The target was odorant binding protein OBP17 from Cecidomyiini.

Target sequence: MNGMKGLLIFAVLLNCFNGIYSSLSVEELTQMMTSFRVQCQAQTGASDDLIDGINVGQFPRDQNLMCYINCLLTMMRMIRKGKFNSELAVKNINMFLPEFMREEWLRGVAACKDHGEDIVDQCERIYSKIECFSRNNEHFIFP

Starting nanobody, numbered sequentially along the chain: EVQLVESGGGLVQAGGSLRLSCVASGITEDNPMMAWYRQPPGNERDWVATIVSDLTFYADSVKGRFTVSRDNAKNTLYLQMNSLEPEDTATYYCWDFENDIWGQGTLVTVSS

The predicted pose of the binder on its target:
């Protein structure tokens, strides 16, 4: 429930600032992210406390949390053939984020797209990219 | 090159049914995220339904009446519309999320 508040705020901010330019509706995004969270928590066992901690900069090396992030990004179509899809991330930033956030978020993607590529475990590799992004983005919000 | 072509629109009486099709070409992703949107005359585009990985999601205004599905062998997305009402009158668009490609739309008119 508390994790859903962050997701809802994220979706509303995206659509309020980009209303007429956004293709993805708030109603659509909210339903999908709620379902993906439930499904990925069931698959991985990640707790609400661990997931919610990401938005306050907490990135412990908990395998359940790391695989939760990997699961979520896979369902969001952000992972293709085991690799983070930086091209789609750039496209989504340009399409959905308010203009005042775009440059910062695009720099974060550029800084972090190759981060952790030597890490063998896919969950840990993807997680390290998200942690890198969170450290390179002052306005980071994770849904 | 990704292209989406909608069909199946037309004039139908209230309470009737229609089935829309969206034929996709050039999609290389497995189980792509696709959606139906509609634009009522003189209004903004509204979300209708989305399919991603075998999950389906619906706007509250159509839940229980509309069903989205796809046939991967035919690269075709469907929207089954039942219990149609005049408020469902709109141009219906198919959308590919990953490529941000829209079809040309198909007009549905529901008469009283």
């Amino acid at each position: 429930m508390n994790g859903m508040k962050g997701l809802l705020i994220f979706a509303v901010l995206l659509n309020c600032f980009n209303g007429i330019y956004s293709s993805l509706s708030v109603e659509e995004l909210t339903q999908m992210m709620t379902s993906f969270r439930v499904q990925c928590q069931a698959q991985t066992g990640a707790s609400d406390d661990l997931i919610d901690g990401i938005n306050v900069g907490q990135f412990p090396r908990d395998q359940n949390l790391m695989c939760y992030i990997n699961c979520l990004l896979t369902m969001m179509r952000m992972i293709r053939k085991g690799k983070f899809n930086s091209e789609l991330a750039v496209k989504n930033i340009n399409m959905f984020l308010p203009e005042f956030m775009r440059e910062e978020w695009l720099r974060g993607v550029a800084a972090c797209k190759d981060h952790g590529e030597d890490i063998v475990d896919q969950c840990e590799r993807i997680y390290s990219k998200i942690e890198c992004f969170s450290r390179n983005n002052e306005h980071f919000i994770f849904p | 090159e990704v292209q989406l072509v909608e069909s199946g629109g037309g004039l139908v009486q209230a309470g009737g049914s229609l089935r829309l099709s969206c034929v996709a070409s050039g999609i290389t992703e497995d189980n792509p995220m696709m959606a139906w949107y509609r634009q009522p005359p003189g209004n903004e585009r509204d979300w209708v339904a989305t399919i991603v990985s075998d999950l389906t999601f619906y706007a509250d205004s159509v839940k229980g009446r509309f069903t989205v599905s796809r046939d991967n062998a035919k690269n075709t997305l469907y929207l089954q519309m039942n219990s149609l009402e005049p408020e469902d009158t709109a141009t219906y668009y198919c959308w590919d999320f990953e490529n941000d490609i829209w079809g040309q739309g198909t007009l549905v008119t529901v008469s009283s």

Every structure and outcome here reflects how a computer model saw the interface, and none was measured in a laboratory.

The first variant carried Glu98Pro in CDR3, and its predicted binding was much weaker than that of the starting design. Glu98 had lain against the target's Arg77, formed a salt bridge with it and made a backbone hydrogen bond to the target's Lys91. With proline, no reliable pose emerged. Proline stiffens the backbone and cannot donate a hydrogen bond, so the loop's shape may have suffered more than its charge pairing.

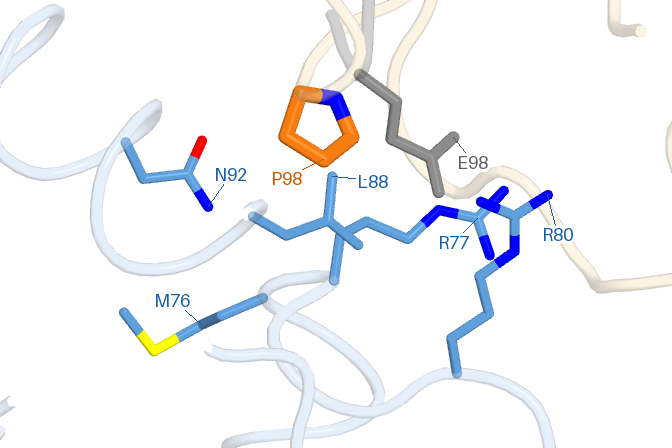
Glu98Pro near the target's Arg77, Arg80 and Leu88, with the old side chain in gray, the new one in orange and target residues in blue. Only one of the repeated predictions is pictured each time, with dashes for its possible hydrogen bonds; the discussion ignores those that don't recur across predictions.

Val52Trp in CDR2 made predicted binding stronger. Valine had touched the target's Phe36 and Arg77. Tryptophan kept both, reached Met32, Met76 and Phe96, and hydrogen-bonded to the backbone of Met75. Its broad ring probably filled a largely nonpolar area that valine was too small to cover. Elsewhere, the binder's Trp95 met the target's Met95, and Glu98 gained a backbone hydrogen bond to the target's Arg80. This variant became the working design.

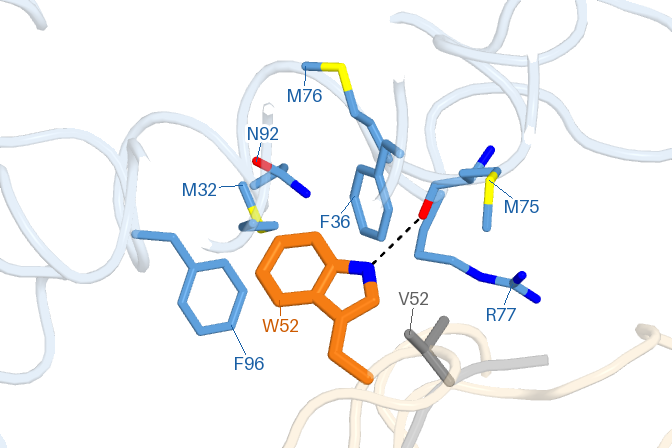
Val52Trp among the target's Met32, Phe36, Met75, Met76 and Phe96.

With Asn99Asp in CDR3, predicted binding was essentially unchanged. A hydrogen bond to the target's Arg80 became a salt bridge. The charge pairing may have only repaid the cost of taking a carboxylate partly out of water, and the working design kept asparagine.

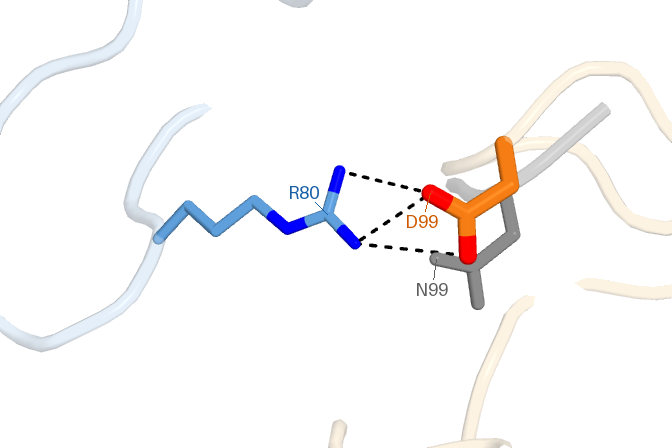
Asn99Asp beside the target's Arg80.

A variant combining Asp30Gln in CDR1 with Ser53Gly in CDR2 was expected to be a weaker binder. Gln30 preserved the backbone hydrogen bond to the target's Arg77, while Gly53 gave up serine's contact with the target's Phe36. Framework Trp47 picked up the target's Ser22. The lost contact, a looser CDR2 or the missing negative charge could each have contributed, and neither mutation was kept.

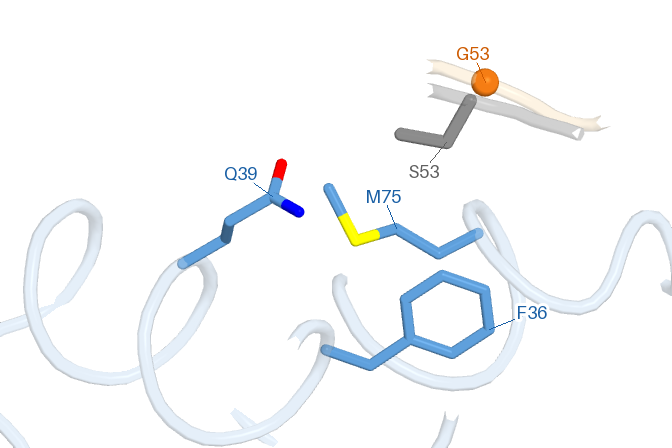
Ser53Gly near the target's Phe36, Gln39 and Met75.

Glu29Tyr in CDR1, together with Phe57Asn in CDR2, left predicted binding far weaker. Glu29 had formed a salt bridge with the target's Arg80, and Phe57 had rested against the target's Leu24 and Glu28. The variant could not be placed on the target with any certainty. Since a charge pair and an aromatic surface disappeared together, their shares in the loss could not be separated.

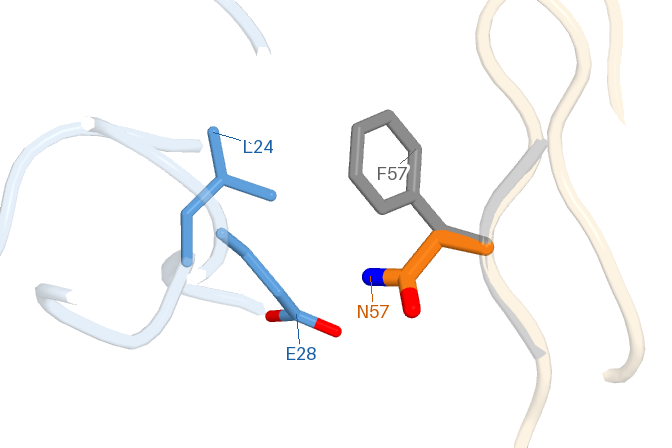
Phe57Asn near the target's Leu24 and Glu28, with the variant overlaid on the earlier design's pose.

Phe97Gln in CDR3 was expected to give a much weaker binder. The phenylalanine had nestled among the target's Arg77, Leu88, Lys91, Asn92 and Met95, with a backbone hydrogen bond to Lys91. Glutamine yielded no dependable binding arrangement. A flexible, polar side chain was probably a poor substitute for a ring fitted against leucine, methionine and the carbon stretches of arginine and lysine.

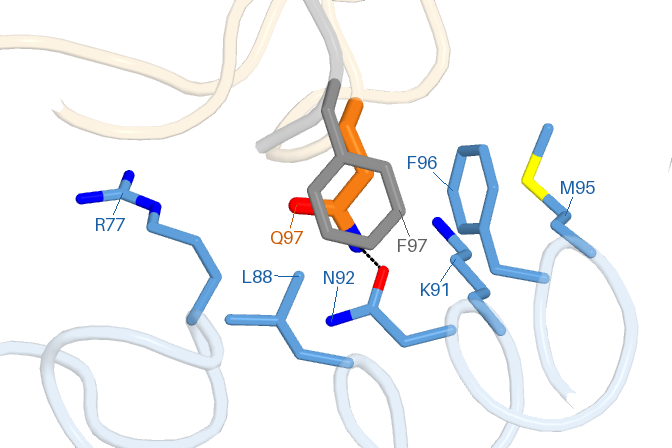
Phe97Gln among the target's Arg77, Leu88, Lys91, Asn92 and Met95.

Predicted binding was also much weaker for Leu55Met in CDR2 paired with Phe97Ser. Leu55 had touched the target's Met32 and Ser35, but the variant had no trustworthy pose in which to examine its replacement. Methionine was the more conservative substitution, whereas serine removed the ring at position 97. The glutamine result suggested that losing this ring could suffice, leaving the effect of Met55 unknown.

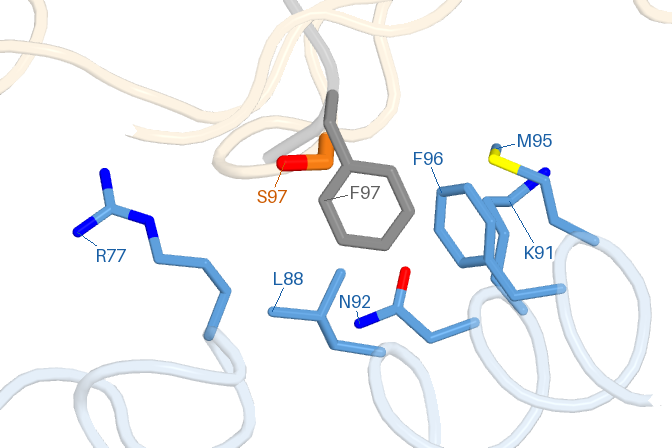
Phe97Ser near the target's Leu88, Lys91, Asn92 and Met95.

The CDR3 mutations Phe97Trp and Asn99Trp produced a variant expected to bind far more weakly. Trp97 retained the target's Arg77, Lys91 and Asn92, including the backbone hydrogen bond, but lost Leu88 and Met95. Trp99 leaned against the target's Arg80 in place of hydrogen-bonding to it, and the binder's Trp95 also parted from the target's Met95. The larger rings may have unseated the loop, though neither was tried alone.

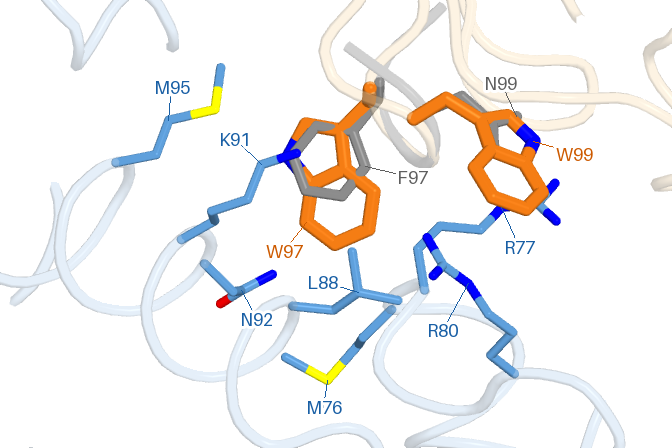
Phe97Trp and Asn99Trp near the target's Arg77, Arg80, Leu88, Lys91 and Met95.

Asn31Leu in CDR1 weakened predicted binding. Asparagine had only grazed the target's Arg77, and leucine made no lasting contact. The binder's Asp30 lost its backbone hydrogen bond to Arg77, while Pro32 settled against that arginine and Trp47 met the target's Ser22. Asn31 may have helped shape the loop, but the contacts did not clearly explain the result.

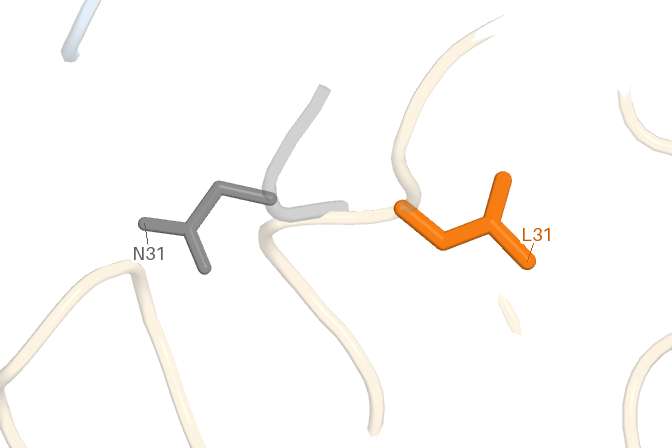
Asn31Leu, with the old binder overlaid on the new pose and no target residue close enough to be drawn.

The Ser53Phe variant was likewise expected to be a weaker binder. Serine had touched the target's Phe36, whereas the new CDR2 ring lay against Met75 and Arg77. Although the binder's Pro32 gained contact with Arg77, Glu98 no longer lay along it, and Glu29 lost its salt bridge to the target's Arg80. The added bulk seemed to disturb neighboring interactions more than it helped.

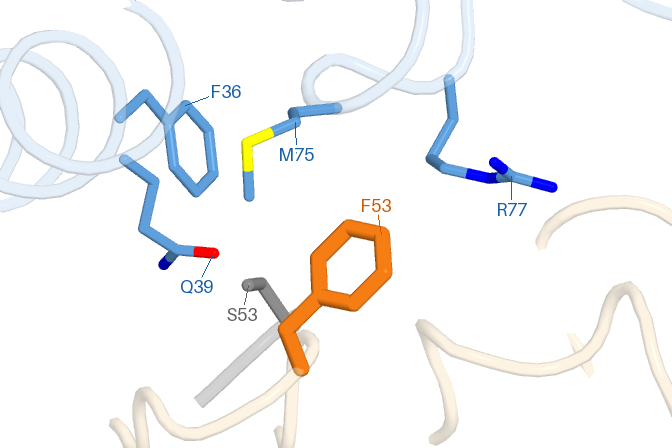
Ser53Phe near the target's Phe36, Met75 and Arg77.

For Leu55Trp in CDR2 with Asp100Gln in CDR3, predicted binding was much weaker. Position 55 left the target's Met32 and Ser35 for Phe36, Gln39 and Met75, while position 100 traded a faint contact with Lys91 for faint ones with Tyr21 and Met95. The whole binder shifted. Its framework gained contacts with the target's Glu27 and Glu28, and Met33 moved from the target's Arg77 to Met32. Glu29 lost the target's Arg80, and Phe57 lost Leu24. The bulky tryptophan was a plausible cause of the displacement, but it was not isolated.

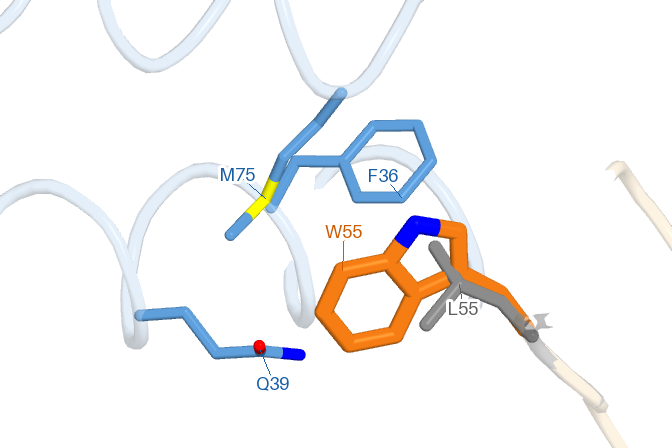
Leu55Trp near the target's Phe36, Gln39 and Met75, with the old binder overlaid on the new pose.

Pairing Pro32Glu in CDR1 with Glu98Asp in CDR3 gave weaker predicted binding. Position 32 still only brushed the target's Arg77. The shorter Asp98 kept the salt bridge to Arg77 and the backbone hydrogen bond to Arg80, but lost glutamate's close fit against Arg77 and Leu88. The binder's Asp30 exchanged its backbone hydrogen bond to Arg77 for a salt bridge, and both Glu29 and Asn99 lost their bonds to Arg80. Extra acidity near these target arginines apparently did not make up for the disrupted fit.

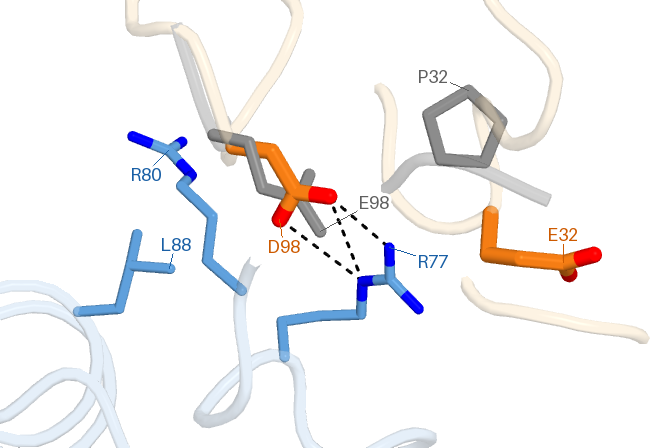
Pro32Glu and Glu98Asp near the target's Arg77, Arg80 and Leu88.

On its own, Phe57Ile was expected to make a far weaker binder. In place of the CDR2 ring's contacts with the target's Leu24 and Glu28, there was no well-defined pose at all. Isoleucine is also hydrophobic, so the flat shape or reach of phenylalanine probably mattered, which would fit the earlier asparagine variant too.

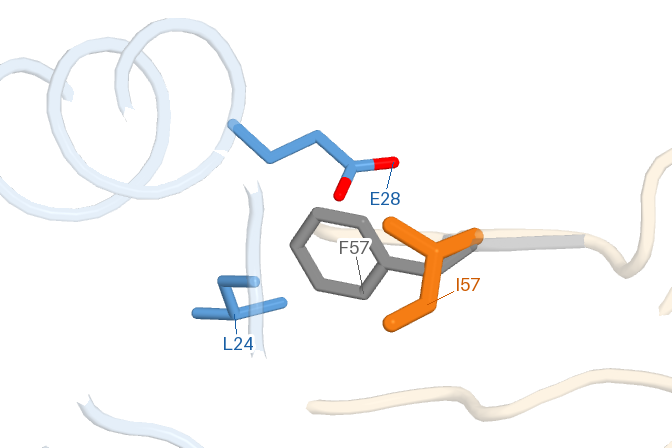
Phe57Ile near the target's Leu24 and Glu28, with the variant overlaid on the earlier design's pose.

Ala35Leu in CDR1, combined with Asn99Asp, made predicted binding stronger. Alanine had made no consistent contact, but leucine reached the target's Phe96. Asp99 again replaced a hydrogen bond to the target's Arg80 with a salt bridge, and Trp47 met the target's Ser22. Because Asn99Asp alone had been neutral, the gain probably came from leucine filling space beside Phe96. Both mutations entered the working design.

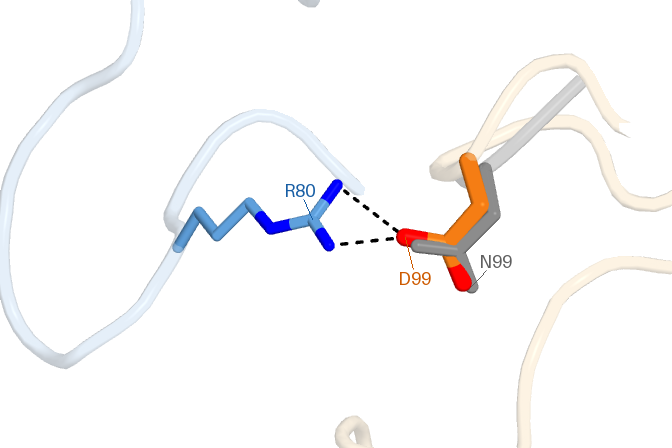
Asn99Asp next to the target's Arg80.

Glu98Leu left predicted binding about the same. Leucine gave up the salt bridge and contact with the target's Arg77, but kept Leu88 and the backbone hydrogen bond to Arg80, and now lay against Arg80 as well. The binder's Phe57 gained the target's Met32, while Asp30 and Trp52 lost Arg77 and Phe97 lost Leu88. The charge at position 98 thus seemed dispensable when the backbone bond and nonpolar contact survived. Glutamate stayed in the working design.

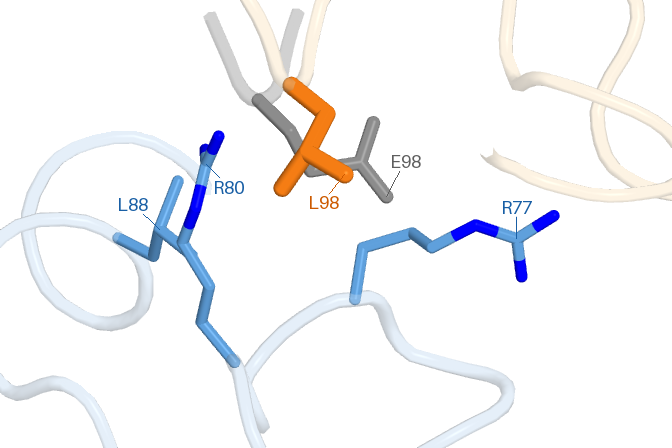
Glu98Leu among the target's Arg77, Arg80 and Leu88.

With Trp52Val and Ser53Asp in CDR2, the design was expected to be a weaker binder. Of tryptophan's broad footprint on the target, valine retained only Phe36, and the hydrogen bond to Met75 vanished. Asp53 formed a salt bridge with the target's Arg77, where serine had only skimmed Phe36, Gln39 and Met75. The binder changed position, with Leu55 moving from the target's Met32 to Met75 and Trp47 from Ser22 to Leu24 and Glu28. Given the earlier gain from Val52Trp, losing the ring was the likely cause.

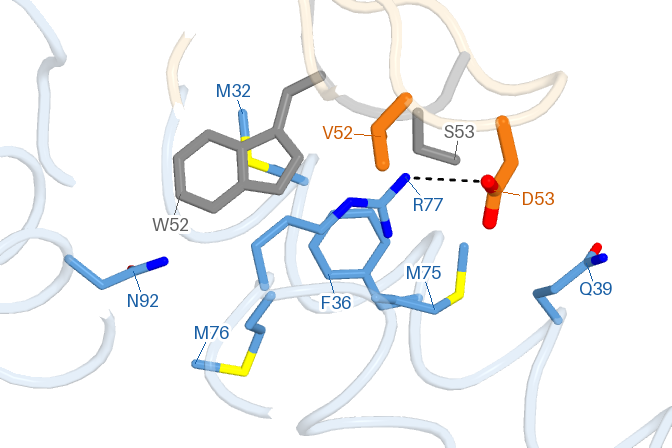
Trp52Val and Ser53Asp near the target's Met32, Phe36, Met75, Met76 and Arg77.

Met33Leu in CDR1 strengthened predicted binding and was carried into the working design. Leucine touched the same target residues as methionine, Arg77 and Phe96. The binder's Pro32 gained contact with Arg77, while Asp30 and Trp52 lost theirs and Phe97 lost the target's Leu88. These changes did not account for the gain, although the less flexible leucine may have fitted the same space at a lower cost in lost motion.

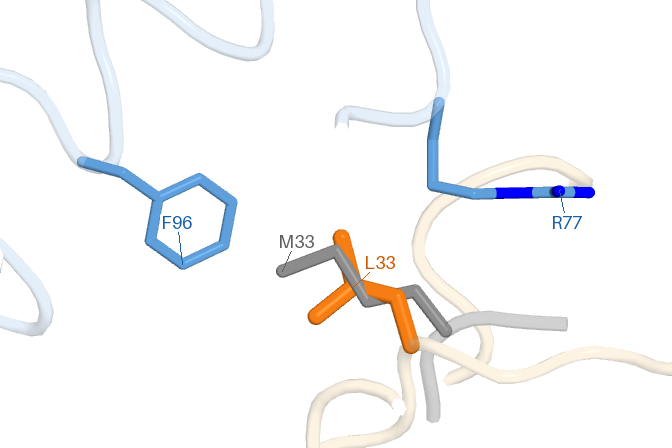
Met33Leu beside the target's Arg77 and Phe96.

That variant was the best overall. It carried Met33Leu, Ala35Leu, Val52Trp and Asn99Asp, had a confidently modelled interface, and was expected to be a much stronger binder than the starting nanobody.

Final sequence: EVQLVESGGGLVQAGGSLRLSCVASGITEDNPLMLWYRQPPGNERDWVATIWSDLTFYADSVKGRFTVSRDNAKNTLYLQMNSLEPEDTATYYCWDFEDDIWGQGTLVTVSS

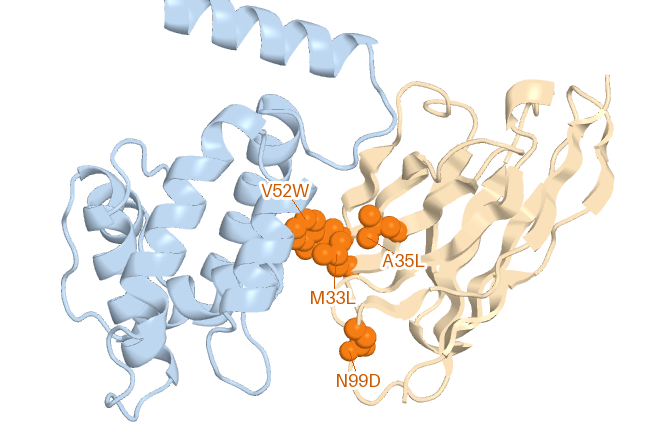
The final complex, with the target in pale blue, the binder in pale orange and side chains that differ from the start as orange spheres.

For OBP17, the predictions favored well-fitted nonpolar side chains around the target's Phe96. On the binder, that meant leucines at positions 33 and 35, and a tryptophan at 52 that also covered the target's Met32, Phe36 and Met76 and hydrogen-bonded to the Met75 backbone. They favored keeping phenylalanine at 97, against the target's Lys91, Asn92, Met95 and Phe96, and at 57, against Leu24 and Glu28. Binder positions 98 and 99, facing the target's Arg77 and Arg80, were more tolerant: glutamate or leucine served at 98, and asparagine or aspartate at 99. Added salt bridges brought no clear predicted gain. The predictions argued against replacing either phenylalanine, or placing proline at 98, leucine at 31 or a bulky ring at 53. Tryptophans at 55 and 99 also fared poorly, though only in combination with other mutations.